Target, a bacterial N-formylglutamate amidohydrolase: MTEQIWRLDRGIGPLVATAVHDGHTVRNELAGYLALTDAERLREEDPFTGNWTQVAATRVVGIRSRFEVDLNRPRDKAVYQTPEDAWGLLVWKGRVPGELFQVSLAEYDAFYDAMHELFSDLVRQHGHFVVFDLHTYNHRRQGPNGPEADSKGNPQVNIGTGSLNREKWGPVIDAFIDALRAFDFPGGKLDVRENVKFQGGNWPRWIHEKYPESGVAIAIEFKKFFMDEWTGEPEQEFLEAIEDALRSTVPAVLDALKRI

Starting design, a minibinder of 87 residues: SDYATVREKLNRLADWLYDQGVLTEEQREAFRQANEAFLAAGDVNKKSLHRSARAFAQEQGLDPMKFAFDYIKGARAVGLSKLKPFA

Modelled complex:
């Protein structure tokens, strides 16, 4: 029997916010095989992104760890089996029975089926839809006392648009970027740049492949300047300001979407 | 006005930032002076406070985002963020 690994809160309107890497829990049958510590796992996940989905009436939050199954990877790469699959991380101790990973892939398939149903409904209701695909990324990987990665290659917010048709969707993307840059953030204007470090993963790619004329997903990657990536501790005022910054983009984004 | 209490907390914040190694001794004095100018301008609220901190960081060659992170942490530690103009 396959458990549901996401939470969907359906509301009115064509905006969806998704946080597919918010979850930290690994299902009990796999948890005993984990070699990663709790802290090591959390460091590779995107905590707080689930809260930021509150900027949209329709919200999708992944409630399981990416190490159970990664919803932002192609199906054939969605389960991290070896260190080579996981950028050198030893995820599992010992041999994990393959049937346990087949359960993870069934969870993956159920997610994508449910999302196809959701987006089909949105196309029927609105003609077009837009997704805020919310993520965070690490910039102090050399250790808790190590240096921050260079800002030139590590924008405070990376906007990934590699799988979308920018000729068609550019007005929506530009509306989002311009509004986010204009927001008066506590430390000054956010450094928002497109495709510097990331171009987007499988989740936005799948949306663009299945709904090329009707849907656009904005892959939004916040550098962890708002938290300590080694302790997991955020600065609460920065968390709230990021949510406000995202919310501030919504009127311009929806206006641009109507004009497509 | 209630600016005497705000001034006291800002002075504690200057000391906190110095004690944490965020500011040099010279920068602590510059910070106290910047805070007096901020209070004298009379537009005392959370947004103007953040703008003042940002301007100070830029003037001192500090990274404004990193300074804002430390500033807000210190403001909580010294009780500045609880005061009515900033709550």
């Amino acid at each position: 029997m396959t458990e549901q690994i996401w939470r969907l809160d359906r509301g009115i309107g064509p905006l969806v916010a998704t946080a597919v890497h918010d979850g930290h829990t690994v299902r009990n049958e796999l948890a005993g095989y984990l070699a990663l510590t709790d802290a090591e796992r959390l460091r590779e996940e995107d905590p707080f992104t689930g809260n930021w989905t509150q900027v949209a009436a329709t919200r999708v939050v992944g409630i399981r760890s990416r190490f159970e199954v990664d919803l932002n990877r192609p199906r054939d790469k969605a389960v991290y089996q070896t260190p080579e699959d996981a950028w050198g991380l030893l995820v599992w101790k010992g041999r994990v029975p393959g049937e346990l990973f087949q359960v993870s892939l069934a969870e993956y398939d159920a997610f994508y089926d449910a999302m196809h149903e959701l987006f089909s409904d949105l196309v029927r209701q609105h003609g077009h839809f837009v997704v805020f695909d919310l993520h965070t990324y690490n910039h102090r990987r050399q250790g808790p006392n190590g240096p921050e990665a260079d800002s030139k290659g590590n924008p405070q917010v990376n906007i990934g648009t590699g799988s979308l048709n920018r000729e068609k969707w550019g007005p929506v993307i530009d509306a989002f970027i311009d509004a986010l840059r204009a927001f008066d953030f506590p430390g000054g204007k956010l450094d928002v740049r497109e495709n510097v470090k990331f171009q987007g993963g499988n989740w936005p790619r799948w949306i663009h492949e299945k709904y090329p004329e009707s849907g656009v997903a904005i892959a939004i990657e916040f550098k962890k300047f708002f938290m300590d990536e080694w302790t997991g501790e955020p600065e609460q005022e920065f968390l709230e300001a990021i949510e406000d910054a995202l919310r501030s983009t919504v009127p311009a984004v929806l206006d641009a979407l109507k004009r497509i | 006005s209630d600016y005497a209490t705000v001034r006291e907390k800002l002075n504690r914040l200057a000391d906190w930032l110095y004690d944490q190694g965020v500011l040099t001794e010279e920068q602590r004095e510059a910070f106290r002076q910047a805070n007096e100018a901020f209070l004298a301008a009379g537009d005392v609220n959370k947004k103007s406070l953040h703008r003042s901190a940002r301007a100070f960081a830029q003037e001192q060659g500090l990274d404004p985002m990193k300074f804002a992170f430390d500033y807000i942490k210190g403001a909580r530690a010294v009780g500045l963020s609880k005061l009515k103009p900033f709550a």

The site is made mostly of target loops. One runs from Asp184 to Gly188, another carries Phe225, Phe226 and Met227, and Glu235 leads into a helix bearing Glu237 and Phe238. The target's Glu148 and Gln156 also lie at the site. The binder meets this surface with His50 and Arg54 from its third helix, and with Met65, Ala68, Phe69, Ile72 and Arg76 from its fourth.

None of these binders has been made or assayed, so every structure and every effect on binding is a prediction. Each variant is built on the working design, the best one up to that point, and compared with it.

## Variant 1: Lys66→Asp

Lys66, on the binder's fourth helix, only grazes the target's Glu148. With aspartate in its place, computed binding goes down sharply, and the edit is dropped.

No reliable bound arrangement emerges, so there are no new contacts to read. A likely cause is charge: the edit puts a carboxylate near Glu148, on a stretch of the binder that already carries Asp63.

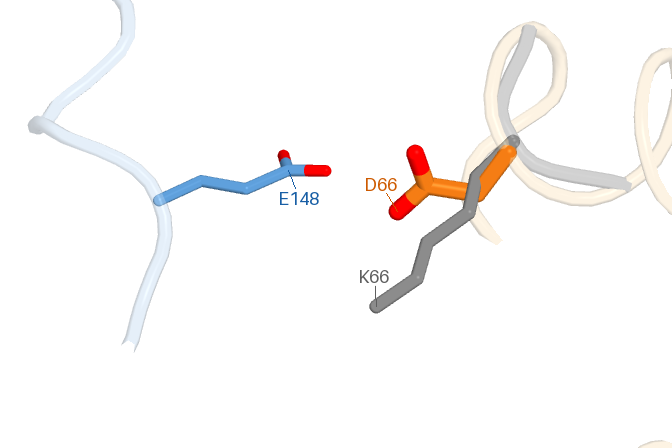
Lys66→Asp near target Glu148, with the variant overlaid on the earlier design's pose, the old side chain in gray, the new one in orange and the target in blue. Each close-up shows one of several predicted models, with close polar atoms joined by dashes; some don't hold up in repeat predictions, and the text doesn't count them.

## Variant 2: Met65→Tyr

The binder's Met65, also on the fourth helix, nestles against target Gln156, Phe185, Gly187, Phe225 and Phe238. By the model, the tyrosine variant is far less likely to bind, and methionine stays.

The binder's placement becomes uncertain. Methionine is slim and flexible enough to follow an irregular, largely nonpolar hollow, whereas a rigid ring tipped with a hydroxyl probably cannot fit the same space.

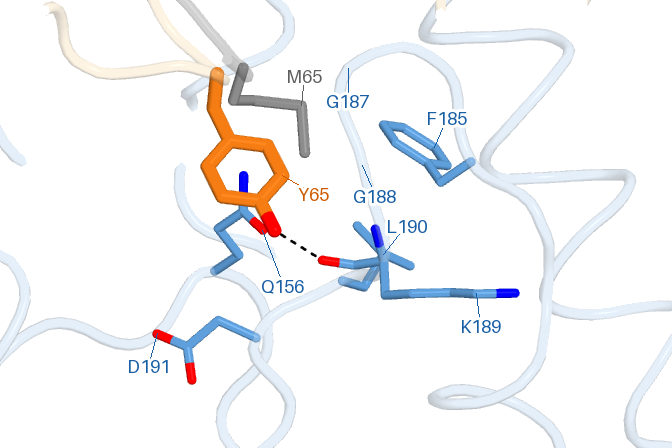
Met65→Tyr among target residues including Gln156, Phe185, Gly187 and Leu190.

## Variant 3: Pro64→Ala

Pro64 begins the binder's fourth helix and makes only slight contact with target Gly187. The predicted effect of alanine here is strongly negative, so the working design is unchanged.

The variant has no dependable docked position, and the loss of so faint a contact hardly explains that. Proline often suits the first turn of a helix, and here it may fix the backbone that presents Met65.

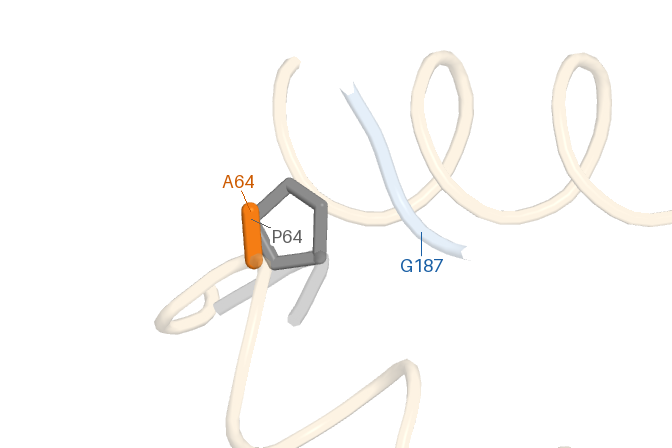
Pro64→Ala beside target Gly187.

## Variant 4: Arg54→Leu

From the binder's third helix, Arg54 forms a salt bridge with target Asp184, hydrogen-bonds to the backbone of Phe185 and Pro186, and lies against Gly187 and Gly188. With leucine, the modelled interface deteriorates severely, and the edit is rejected.

The model no longer places the binder with any assurance. Leucine's side chain can make neither the salt bridge nor the hydrogen bonds, and it would probably leave the loop's polar groups without a partner.

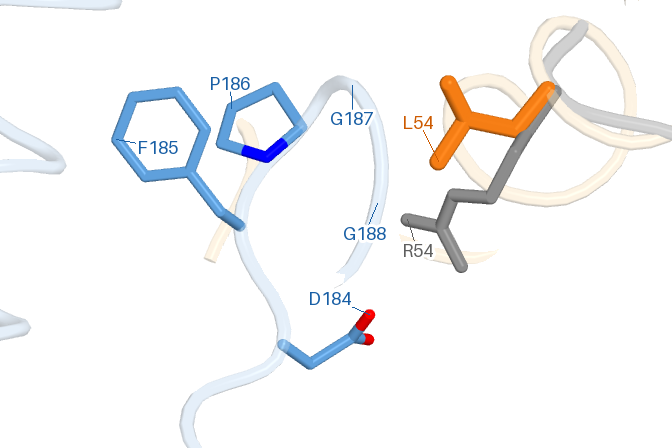
Arg54→Leu at the target loop from Asp184 to Gly188, with the variant overlaid on the earlier design's pose.

## Variant 5: Ala68→Met

Ala68, a turn along the binder's fourth helix from Met65, rests its methyl group on target Phe238. The methionine variant is more likely to bind, by the model, and becomes the working design.

Met68 lies against the target's Pro186 and Gly187 instead of Phe238. The longer side chain seems to cover loop surface that alanine cannot reach. A proline ring and a glycine with no side chain in the way both offer good footing for a flexible nonpolar group.

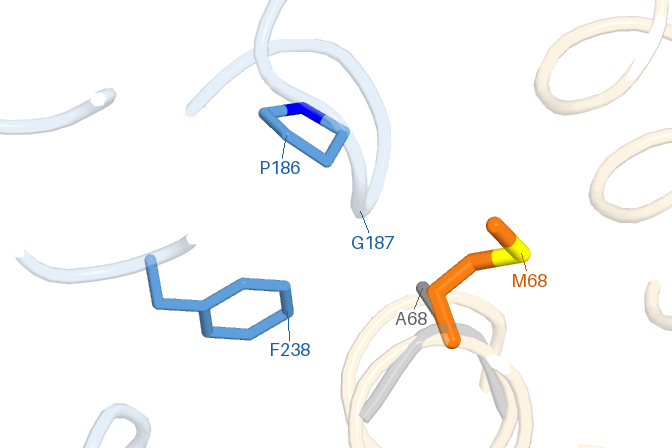
Ala68→Met with target Pro186, Gly187 and Phe238.

## Variant 6: Arg54→Asn

In the working design, the binder's Arg54 still pairs with target Asp184 and hydrogen-bonds to the backbone of Phe185 and Pro186. Asparagine sends computed binding steeply down, and it is not adopted.

No trustworthy complex results. Asparagine can donate hydrogen bonds, but it is short and uncharged. Taken with the leucine result, this suggests that polarity alone cannot replace arginine's reach and charged tip.

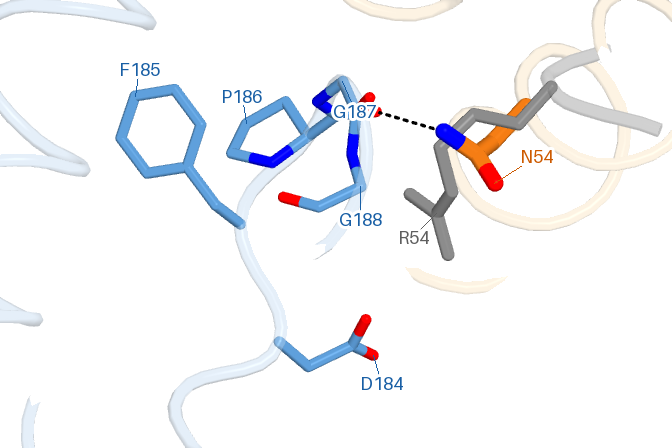
Arg54→Asn facing target Asp184, Phe185, Pro186, Gly187 and Gly188.

## Variant 7: Phe69→Ile

Phe69, on the binder's fourth helix, spreads its ring across target Phe226, Met227, Glu235 and Phe238. Isoleucine has a large negative predicted effect and is set aside.

Ile69 retains only the contact with Phe238, and the binder's Ile72 loses touch with Glu235. Near target Glu148, Lys66 trades packing for a salt bridge and Asp63 no longer sits close to that like charge, but these changes do not make up the loss. The patch apparently needs a broad side chain, and a compact, branched one leaves much of it uncovered.

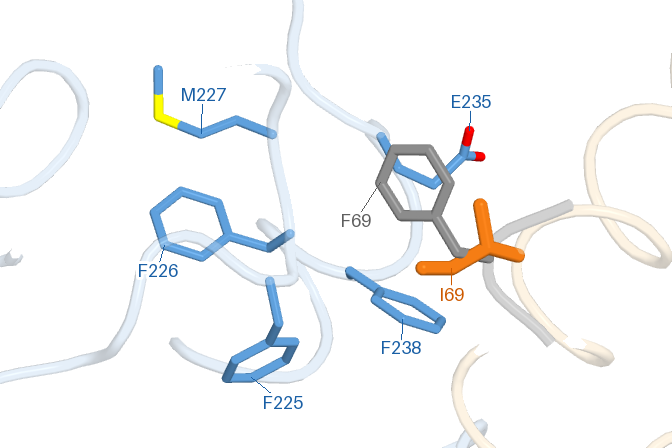
Phe69→Ile with target Phe225, Phe226, Met227, Glu235 and Phe238.

## Variant 8: Lys47→Ala

Lys47, on the binder's third helix, just brushes target Asp184. Trimming it to alanine leaves computed binding about level, and the working design keeps its lysine.

Ala47 has no lasting contact with the target. The lysine probably contributes little, since it sits at the margin and Asp184 already has a partner in the binder's Arg54.

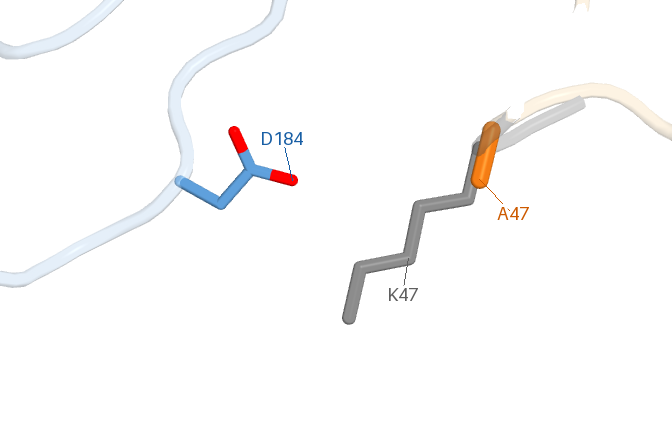
Lys47→Ala near target Asp184.

## Variant 9: Phe69→Trp

The binder's Phe69 covers the patch formed by target Phe226, Met227, Glu235 and Phe238. With tryptophan, the modelled interface improves, and the edit joins Met68 in the working design.

Trp69 keeps all those partners and extends to the target's Pro234. The binder's Lys66 also gains a salt bridge with Glu148. Wider coverage by the indole ring is the likelier explanation, because the same salt bridge appears in the isoleucine variant. At this position, the predictions improve with size from isoleucine to phenylalanine to tryptophan.

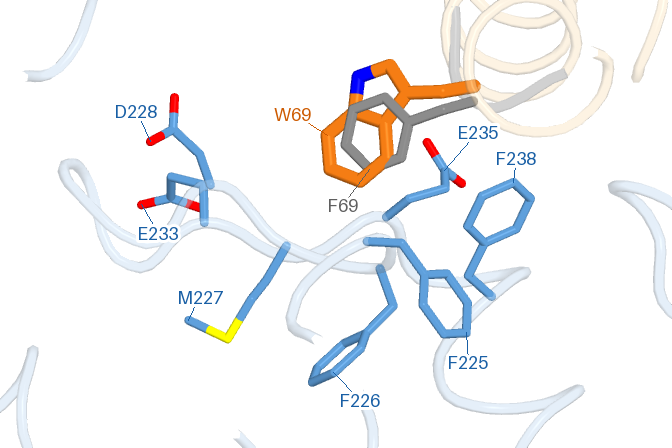
Phe69→Trp among target residues including Phe226, Met227, Glu235 and Phe238.

## Variant 10: His50→Tyr

His50 sits a turn before Arg54 on the binder's third helix. In the starting design it touches target Pro186 and hydrogen-bonds to Glu237, but in the working design both contacts are faint. The predicted effect of tyrosine is positive, and it is carried forward with Met68 and Trp69.

Tyr50 lies against Pro186 and makes a hydrogen bond to Glu237. Its greater length probably lets the ring rest on the proline while the hydroxyl reaches the carboxylate. The gain comes even though Lys66 loses its salt bridge with Glu148, which suggests that this pairing is dispensable.

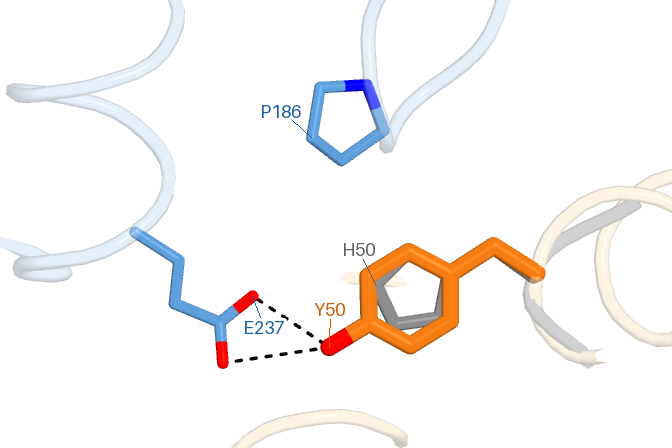
His50→Tyr with target Pro186 and Glu237.

## Variant 11: Ala87→Arg

Ala87, in a loop at the binder's C-terminus, has no persistent contact with the target. By the model, the arginine variant is about as likely to bind as the working design, and the edit is not kept.

Arg87 finds no steady partner either. The site has many acidic residues, but a positive charge this far from them seems to bring nothing.

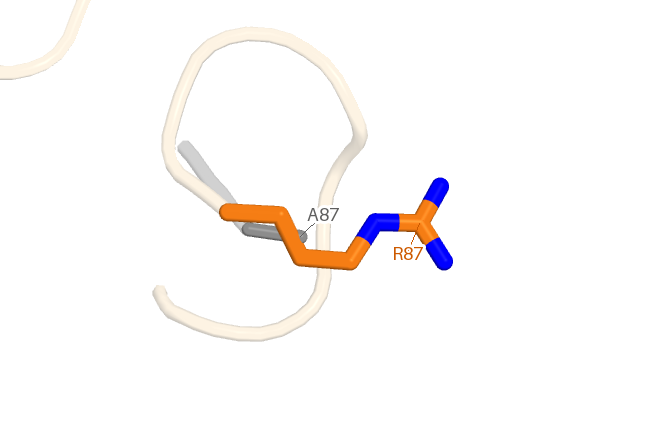
Ala87→Arg, with no target residue near enough to be drawn.

## Variant 12: Lys66→His

The binder's Lys66 now leans on target Glu148 without forming a salt bridge. With histidine, computed binding is essentially unchanged, so lysine remains.

His66 both touches Glu148 and hydrogen-bonds to it, and the binder's Asp63 is no longer close to that carboxylate. Trp69, however, loses its contact with target Pro234, and these shifts may cancel. Since histidine is usually neutral, the position apparently does not require a positive charge. That points to the added negative charge as the likely trouble with aspartate.

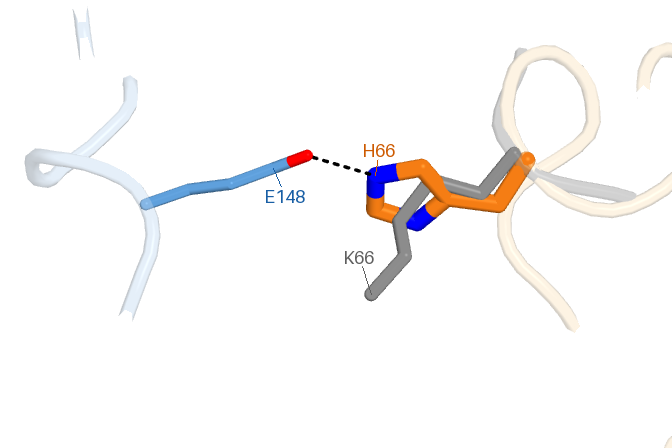
Lys66→His beside target Glu148.

## Variant 13: Arg54→Glu

The binder's Arg54 continues to engage target Asp184, the backbone of Phe185 and Pro186, and the glycines that follow. Glutamate makes the modelled interface deteriorate drastically, and the edit is discarded.

The variant settles into no credible pose. Its carboxylate would face Asp184 and could not donate hydrogen bonds to backbone carbonyls. Repulsion may add to the damage, although the uncharged replacements suggest that losing arginine is enough.

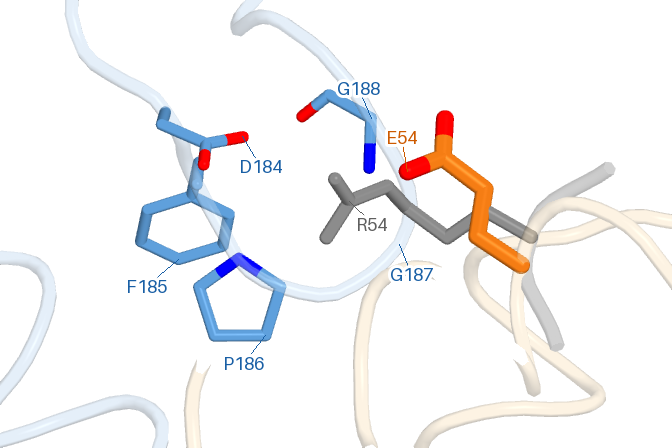
Arg54→Glu opposite the target loop from Asp184 to Gly188.

## Variant 14: Arg54→Lys

This edit keeps a positive charge where the binder's Arg54 bridges to target Asp184 and bonds to the adjoining backbone. The variant is much less likely to bind, by the model, and arginine stays.

Here too the binder cannot be placed reliably, so charge alone appears insufficient. Arginine's flat guanidinium group can donate hydrogen bonds in several directions while lying against the glycines. Neither lysine's shorter side chain nor any other replacement tried offers that combination.

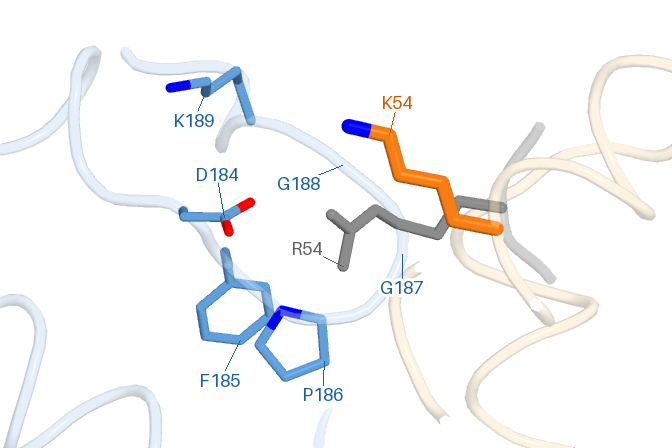
Arg54→Lys with the target loop from Asp184 to Lys189.

## The resulting design

The best design overall carries His50→Tyr + Ala68→Met + Phe69→Trp. Its computed binding is far above that of the starting design, and its interface is predicted with confidence.

Final sequence: SDYATVREKLNRLADWLYDQGVLTEEQREAFRQANEAFLAAGDVNKKSLYRSARAFAQEQGLDPMKFMWDYIKGARAVGLSKLKPFA

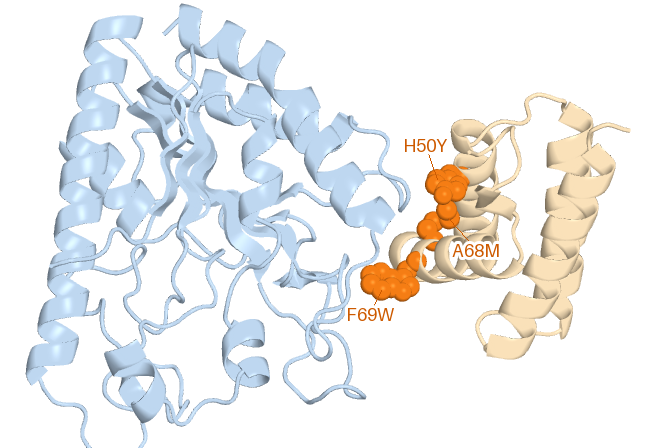
The whole final complex, with the target in pale blue, the binder in pale orange and the side chains from His50→Tyr + Ala68→Met + Phe69→Trp as orange spheres.

## What this target wants

The predictions favor a binder that grips the target's Asp184 to Gly188 loop and covers the neighbouring nonpolar surface. On the loop, they call for arginine at binder position 54, pairing with Asp184 and the backbone. They also prefer tyrosine at 50, spanning Pro186 and Glu237, and methionine at 68, over Pro186 and Gly187. On the nonpolar surface, they favor a flexible methionine at 65 among target Phe185, Phe225 and Phe238, preceded by Pro64. Position 69 does best with a large aromatic, tryptophan above phenylalanine, across Phe226, Met227, Pro234, Glu235 and Phe238.

In the final model, the binder's Ile72 lies against Glu235, Glu237 and Phe238, while Lys46 and Arg76 form salt bridges with Glu237 and Glu235, respectively. None of these binder positions is varied here, so their importance is unknown. Positions 47 and 87 are indifferent to the edits tried, and 66 accepts lysine or histidine.

The predictions argue against replacing Arg54, even with lysine, and against alanine at 64, tyrosine at 65, a small branched side chain at 69, or an aspartate at 66 facing the target's Glu148.